Tuning a helical minibinder against a bacterial CoA-binding protein

The starting design was a 69-residue minibinder with three helices. It sat against a mostly helical stretch near the C-terminal end of its target, a CoA-binding protein from a Bryobacterales bacterium. Every structure and every change in binding described here was computed rather than measured.

The target sequence, possibly one domain of the protein: MTTRRDIEAFLALRRIAVVGVSRHAASYSRMVFRELRSRGYELVPVHPEAEQIEGIPCARRLADVDPPPDAALILTSPRLYGRLGEEARQAGVAAVWFRQKGPDLEGVAVVDGECPLMWLRSAGWIHRMHRTLRRWAGTLPA

The starting binder: SYRRLMRIFNKLVSAGEASEDYEELYMLAAKMNPVVVEMNSKYPNPDEALRKLAKRAVKVIEKLMRKMA

Binder helices 2 and 3 made most of the contacts. At one end, the binder's Y26 lay against the target's L117, M118, W125 and I126. In the middle, binder residues V36, V58 and I61 covered the area around the target's M129 and L133. At the other end, a cluster including the binder's F9, N40 and L50 surrounded the target's W136. Each new design was made from the best one so far, called the parent.

The first design, Y26I+E38L, was predicted to be a far worse binder than the parent. It could not be placed on the target with confidence. E38 had no steady target contact, so the likelier cause was trading the broad ring of Y26 for a shorter, branched side chain.

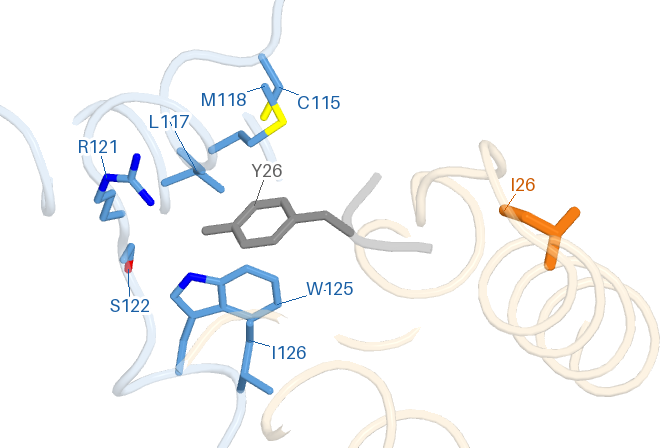
Y26I laid onto the parent's pose, with the old side chain gray, the new one orange, and target residues including L117, M118 and W125 blue. Here and below, any dashes link polar atoms that lie close in one sampled model; only those that persist from model to model count as bonds in the text.

A30L+R51Y+V58I was compared with the parent, and its computed binding was far worse, with no reliable pose. A30 had grazed the target's M31 and W125, R51 had rested on A137, and V58 on L133 and R134. Extra bulk may have crowded these sites, though no single mutation could be blamed.

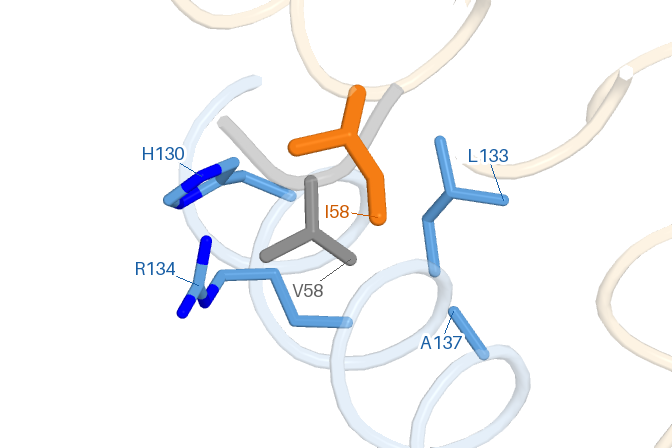
V58I beside target residues H130, L133, R134 and A137.

E23R+E62Q made predicted binding much weaker and left the pose uncertain. E62 had hydrogen-bonded to the target's H130, while E23 had no steady partner. Both mutations made the binder more positive, which may have suited this arginine-rich target poorly.

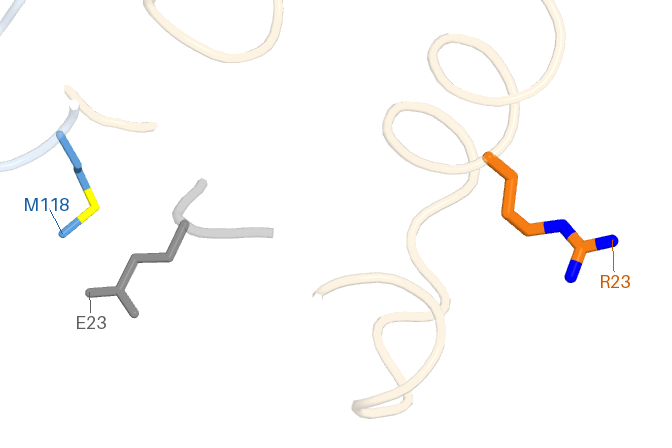
E23R on the parent's pose, near the target's M118.

With V36I+L50Y+L64F, predicted affinity improved over the parent. I36 kept valine's contacts with the target's M129, T132, L133 and W136, and Y50 stayed against W136. F64 settled onto the target's I126, which leucine had only brushed. The binder's N40 also gained a hydrogen bond to W136, while the P44 backbone lost one to the target's R135. Larger side chains plausibly filled the interface better, though the credit belonged to the set. This design became the parent.

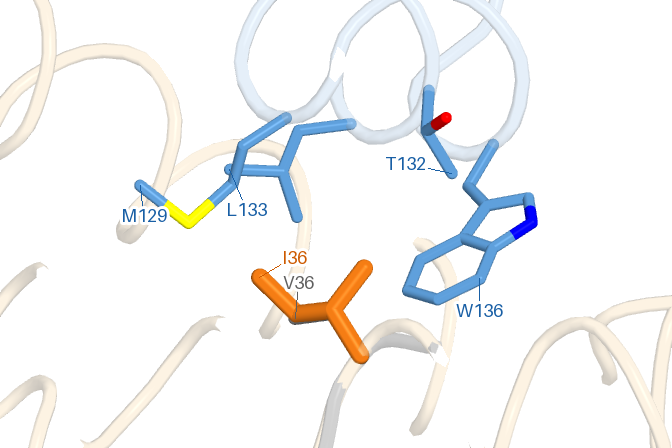
V36I among target residues M129, T132, L133 and W136, with the old binder laid onto the new pose.

The M27H+A29I change seemed to hurt badly in the prediction, and no dependable pose emerged. In the parent, M27 lay across the target's S27, Y28 and M31, and A29 sat against W125. Histidine may have been too polar and rigid to replace methionine, or isoleucine too large for the space beside the tryptophan.

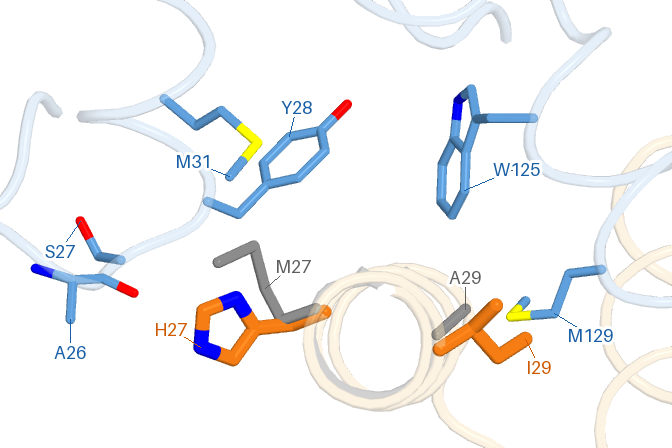
M27H+A29I on the parent's pose, with target residues S27, Y28, M31 and W125.

My read on F9H+A54M+K55R was a large predicted loss in affinity. The binder's placement was unresolved, leaving only the old contacts as clues. F9 had touched the target's L133 and W136, A54 had tucked against W136 and A137, and K55 had met A137. A polar ring in that greasy patch, or a long methionine in place of alanine, could have spoiled the fit.

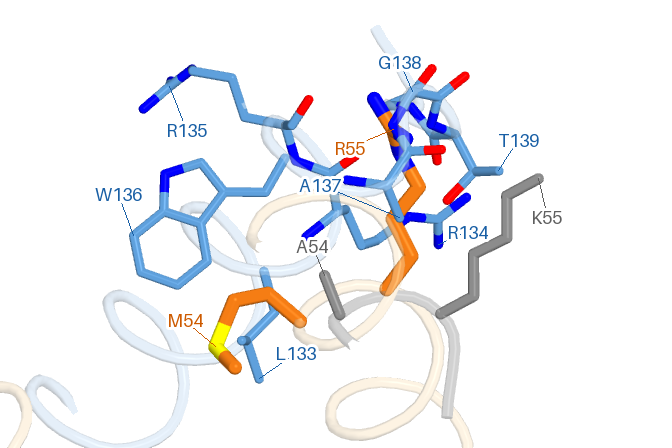
A54M+K55R on the parent's pose, along target residues L133 to L140.

Y50E+K55R was modelled as a far worse binder than the parent. E50 still touched the target's W136 and R55 still touched A137, although the binder's Y26 lost contact with M118. The contacts explained little, but a charged glutamate was probably a poor substitute for an aromatic ring against tryptophan.

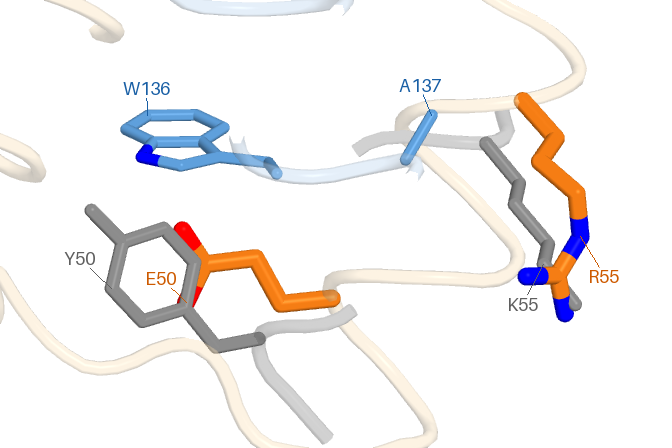
Y50E+K55R beside the target's W136 and A137.

Set against the parent, Y22P+R51E+V60I was predicted to bind far worse, and it had no trustworthy pose. Y22 had touched the target's C115, R51 had hydrogen-bonded to the backbone of W136, and V60 had no steady contact. Proline can disrupt a helix, and glutamate cannot donate arginine's hydrogen bond, so either might have contributed.

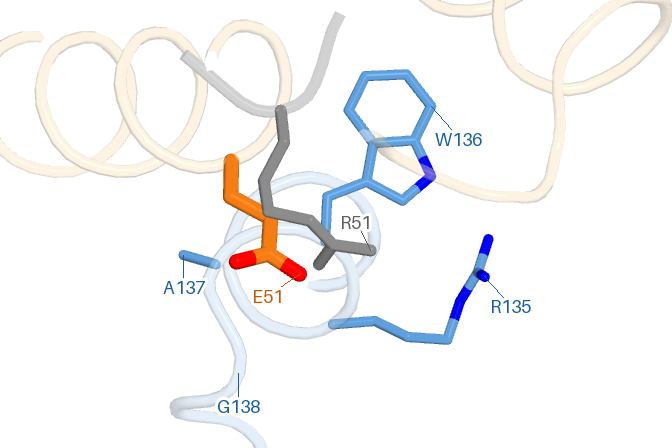
R51E near target residues R135, W136, A137 and G138.

F9L+Y26H+F64E made computed binding much weaker, with no clear placement on the target. The parent had used F9 against the target's L133 and W136, Y26 against M31, L117, M118 and W125, and F64 against I126. Making all these rings smaller or more polar likely removed too much hydrophobic surface.

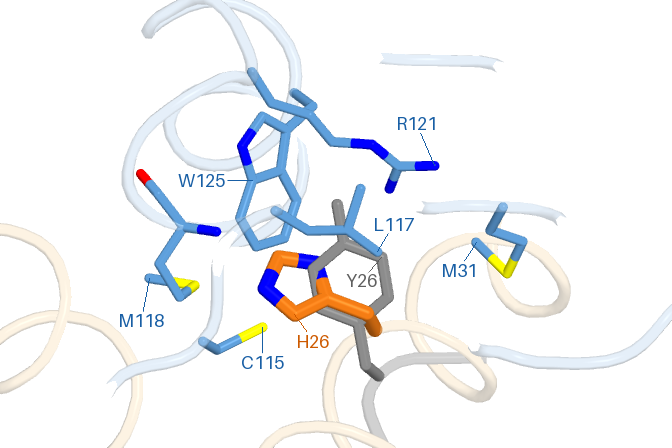
Y26H among target residues M31, L117, M118 and W125.

For Y22Q+N33M, predicted affinity fell far below the parent's. Q22 left the target's C115 and only grazed M118, while M33 kept asparagine's contacts with W125 and M129. Elsewhere, the binder's E23 reached R99 and F64 reached M118, but F9 lost L133 and I36 lost T132. This suggested a shift toward one end of the site at the expense of the other.

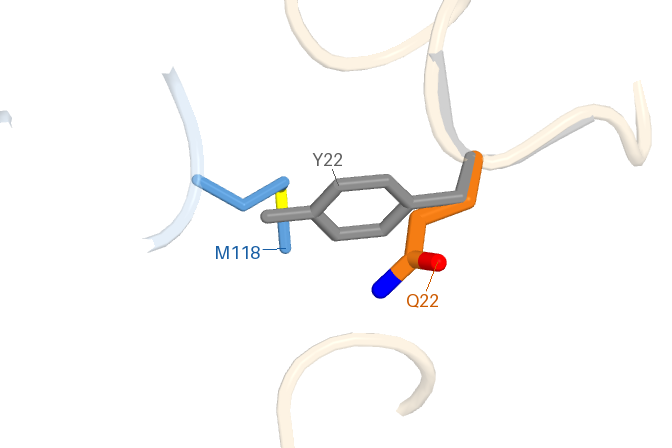
Y22Q near the target's M118, with the old binder laid onto the new pose.

The Y22W+F64L change appeared to do great harm to modelled binding. Despite its size, W22 found no steady partner to replace the target's C115, and L64 hardly reached I126. The binder's Y26 traded M118 for I126, M27 lost the target's S27, and M39 lost W136. The packing seemed to loosen well beyond the mutated positions.

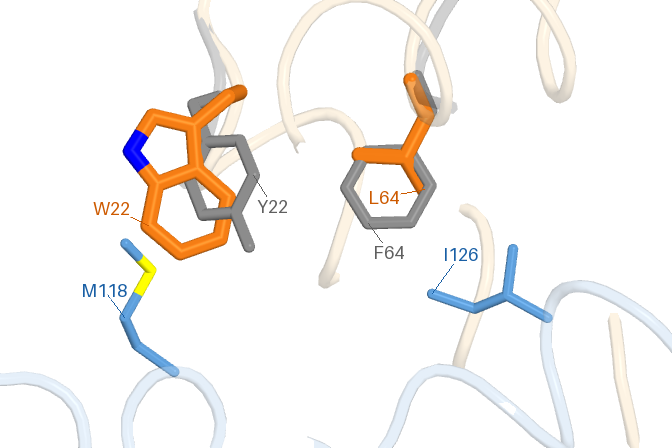
Y22W+F64L near the target's M118 and I126, with the old binder laid onto the new pose.

I read F9L+Y26E+A57I as a steep drop in expected affinity. No convincing pose was found. Glutamate brought a charge to the position facing the target's L117, M118 and W125, while the other mutations reshaped two side chains that had touched L133. Either disturbance could have mattered.

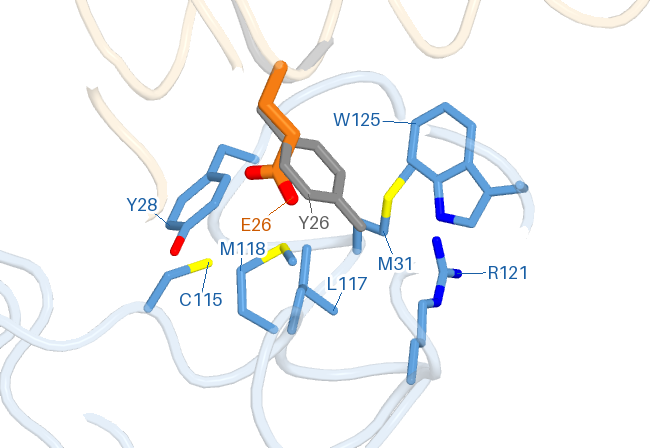
Y26E on the parent's pose, with target residues L117, M118, R121 and W125.

P44V+K55R was predicted to be a better binder than the parent. R55 kept lysine's contact with the target's A137 and added a hydrogen bond to its backbone. Binder position 44, in a loop, had no steady target contact before or after. The new bond was an appealing explanation, but valine could also have helped by relaxing the loop. K55R had appeared in two much weaker designs, which hinted that its companions caused those losses. Both mutations were carried into the new parent.

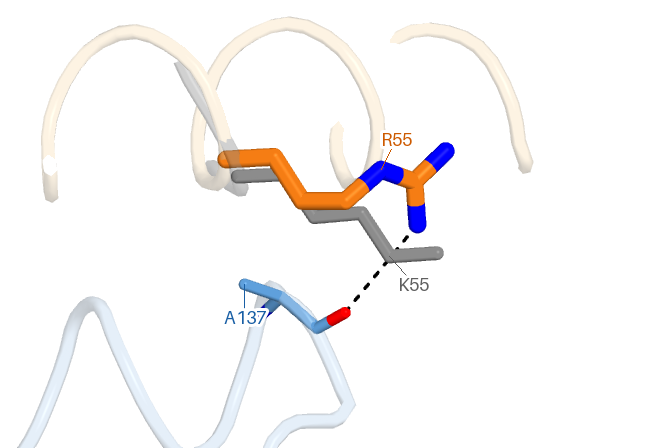
K55R beside the target's A137.

Against this parent, the computed binding of Y22Q+A29I+P46I was judged far worse. Y22 had rested on the target's R99 and C115, whereas Q22 only skimmed C115 and M118. I29 met M129 and L133 instead of W125, and I46 lost proline's contact with W136. The binder's R51 and M65 gained contacts, but Y26 lost the target's M118, and both I36 and N40 lost T132. Bulk at position 29 may have pushed helix 2 out of place.

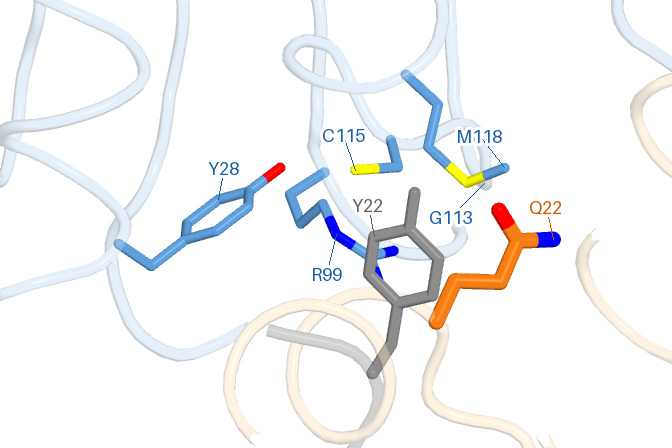
Y22Q near target residues R99, C115 and M118.

F9M+Y26S+M27E made predicted binding far weaker and left the pose in doubt. In the parent, Y26 now nestled among the target's Y28, L117, M118 and W125 and hydrogen-bonded to R121. Serine was probably too short for either job. The design also put a charge where M27 had met the target's Y28 and M31, and removed the ring that had touched L133.

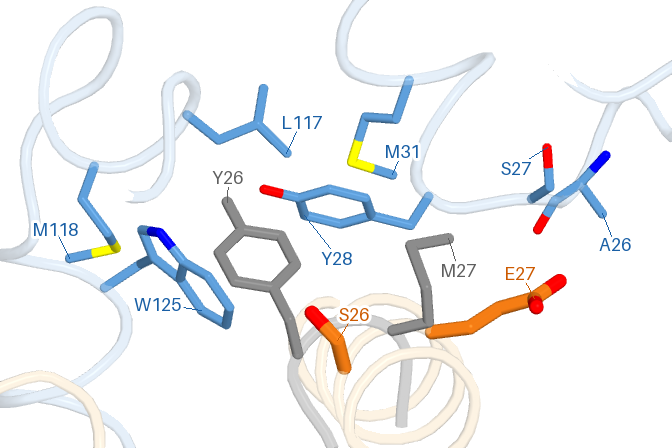
Y26S+M27E on the parent's pose, with target residues Y28, M31, L117, M118 and W125.

With F9M+E23F+Y26D, expected affinity was greatly diminished, and the binder could not be reliably positioned. The parent's E23 had touched the target's Y28 and formed a salt bridge with R99, a pairing phenylalanine cannot make. Losing the rings at binder positions 9 and 26, with a short, charged aspartate at the latter, plausibly added to the damage.

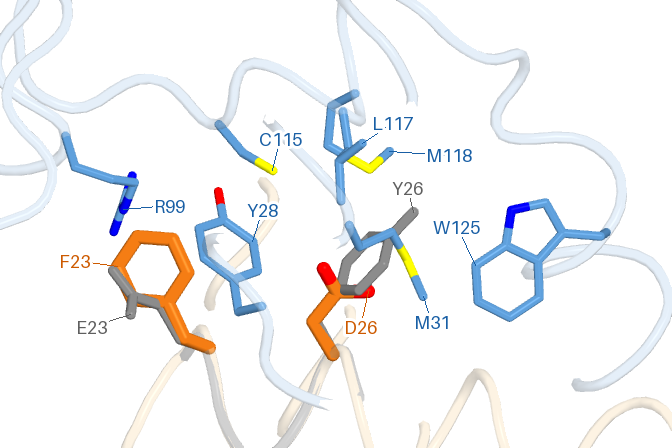
Y26D+E23F on the parent's pose, with target residues Y28, R99, M118 and W125.

The N33M+E62L change seemed to hurt predicted binding severely, yielding no credible pose. N33 had sat against the target's W125 and M129, and E62 had hydrogen-bonded to H130. Leucine could not keep that bond, and methionine may have been too long at position 33, although neither was tried alone.

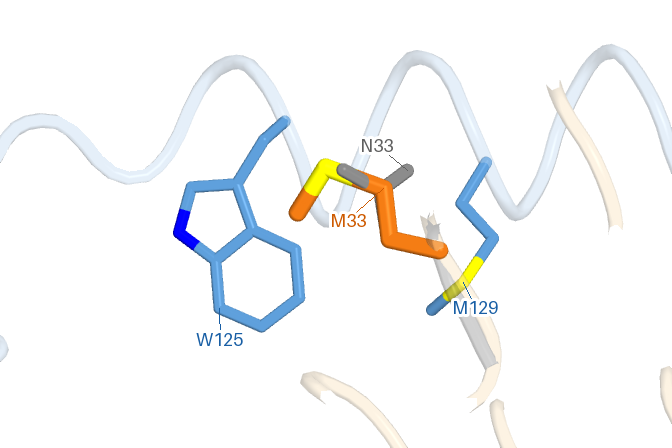
N33M on the parent's pose, beside the target's W125 and M129.

My read on E23D+Y26F+F64L was a large loss in predicted affinity. D23 kept the salt bridge with the target's R99 but lost Y28. F26 still touched L117, M118 and W125 and picked up I126, but it too lost Y28 and had no hydroxyl to bond with R121. L64 again made only glancing contact with I126. Three conservative swaps apparently added up to a heavy cost.

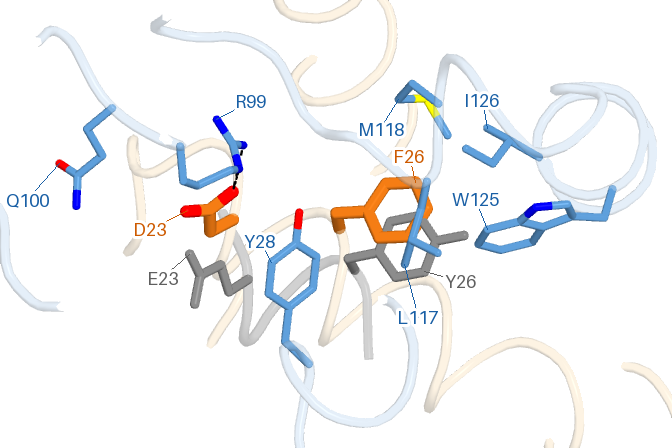
Y26F+E23D with target residues Y28, R99, L117, M118, W125 and I126.

The best design overall was therefore V36I+P44V+L50Y+K55R+L64F. It was predicted to bind far better than the starting design, and its interface was modelled with confidence.

The final binder: SYRRLMRIFNKLVSAGEASEDYEELYMLAAKMNPVIVEMNSKYVNPDEAYRKLARRAVKVIEKFMRKMA

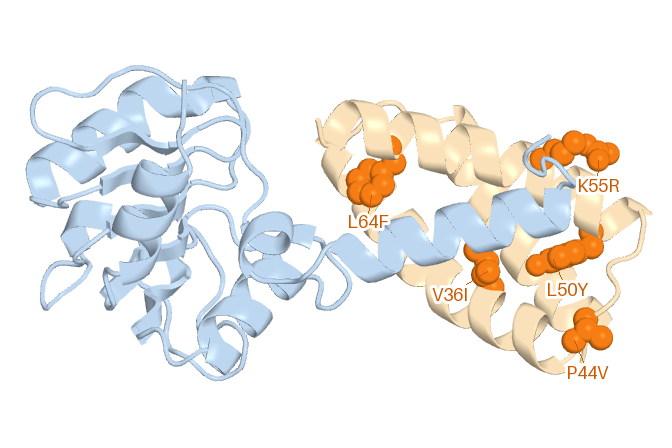
The final complex, with the target pale blue, the binder pale orange, and side chains that differ from the start as orange spheres.

The predictions favored a binder that covered the target's hydrophobic surface from L117 to A137, with polar bonds around it. Because mutations always came in groups, the preference at each position remained an inference. On binder helix 2, the most consistent was tyrosine at 26, with its ring against the target's L117, M118 and W125 and a hydrogen bond to R121. Every design that replaced it fared far worse, even with phenylalanine. Nearby, the favored binder residues were tyrosine at 22, glutamate at 23 for the target's R99, and methionine at 27. Compact A29 and N33 faced the target's W125, I36 covered M129 and L133, and N40 bonded to R135 and W136.

Elsewhere on the binder, the predictions favored aromatic rings at 9, 50 and 64, against the target's L133, W136 and I126 respectively. Helix 3 also did best with small alanines at 54 and 57, hydrophobic V58 and I61, arginine at 55 reaching the target's A137 backbone, and glutamate at 62 paired with H130. The predictions argued against putting charges on hydrophobic contacts, enlarging the interface alanines, shrinking the aromatic rings, and removing the acidic partners of the target's R99 and H130.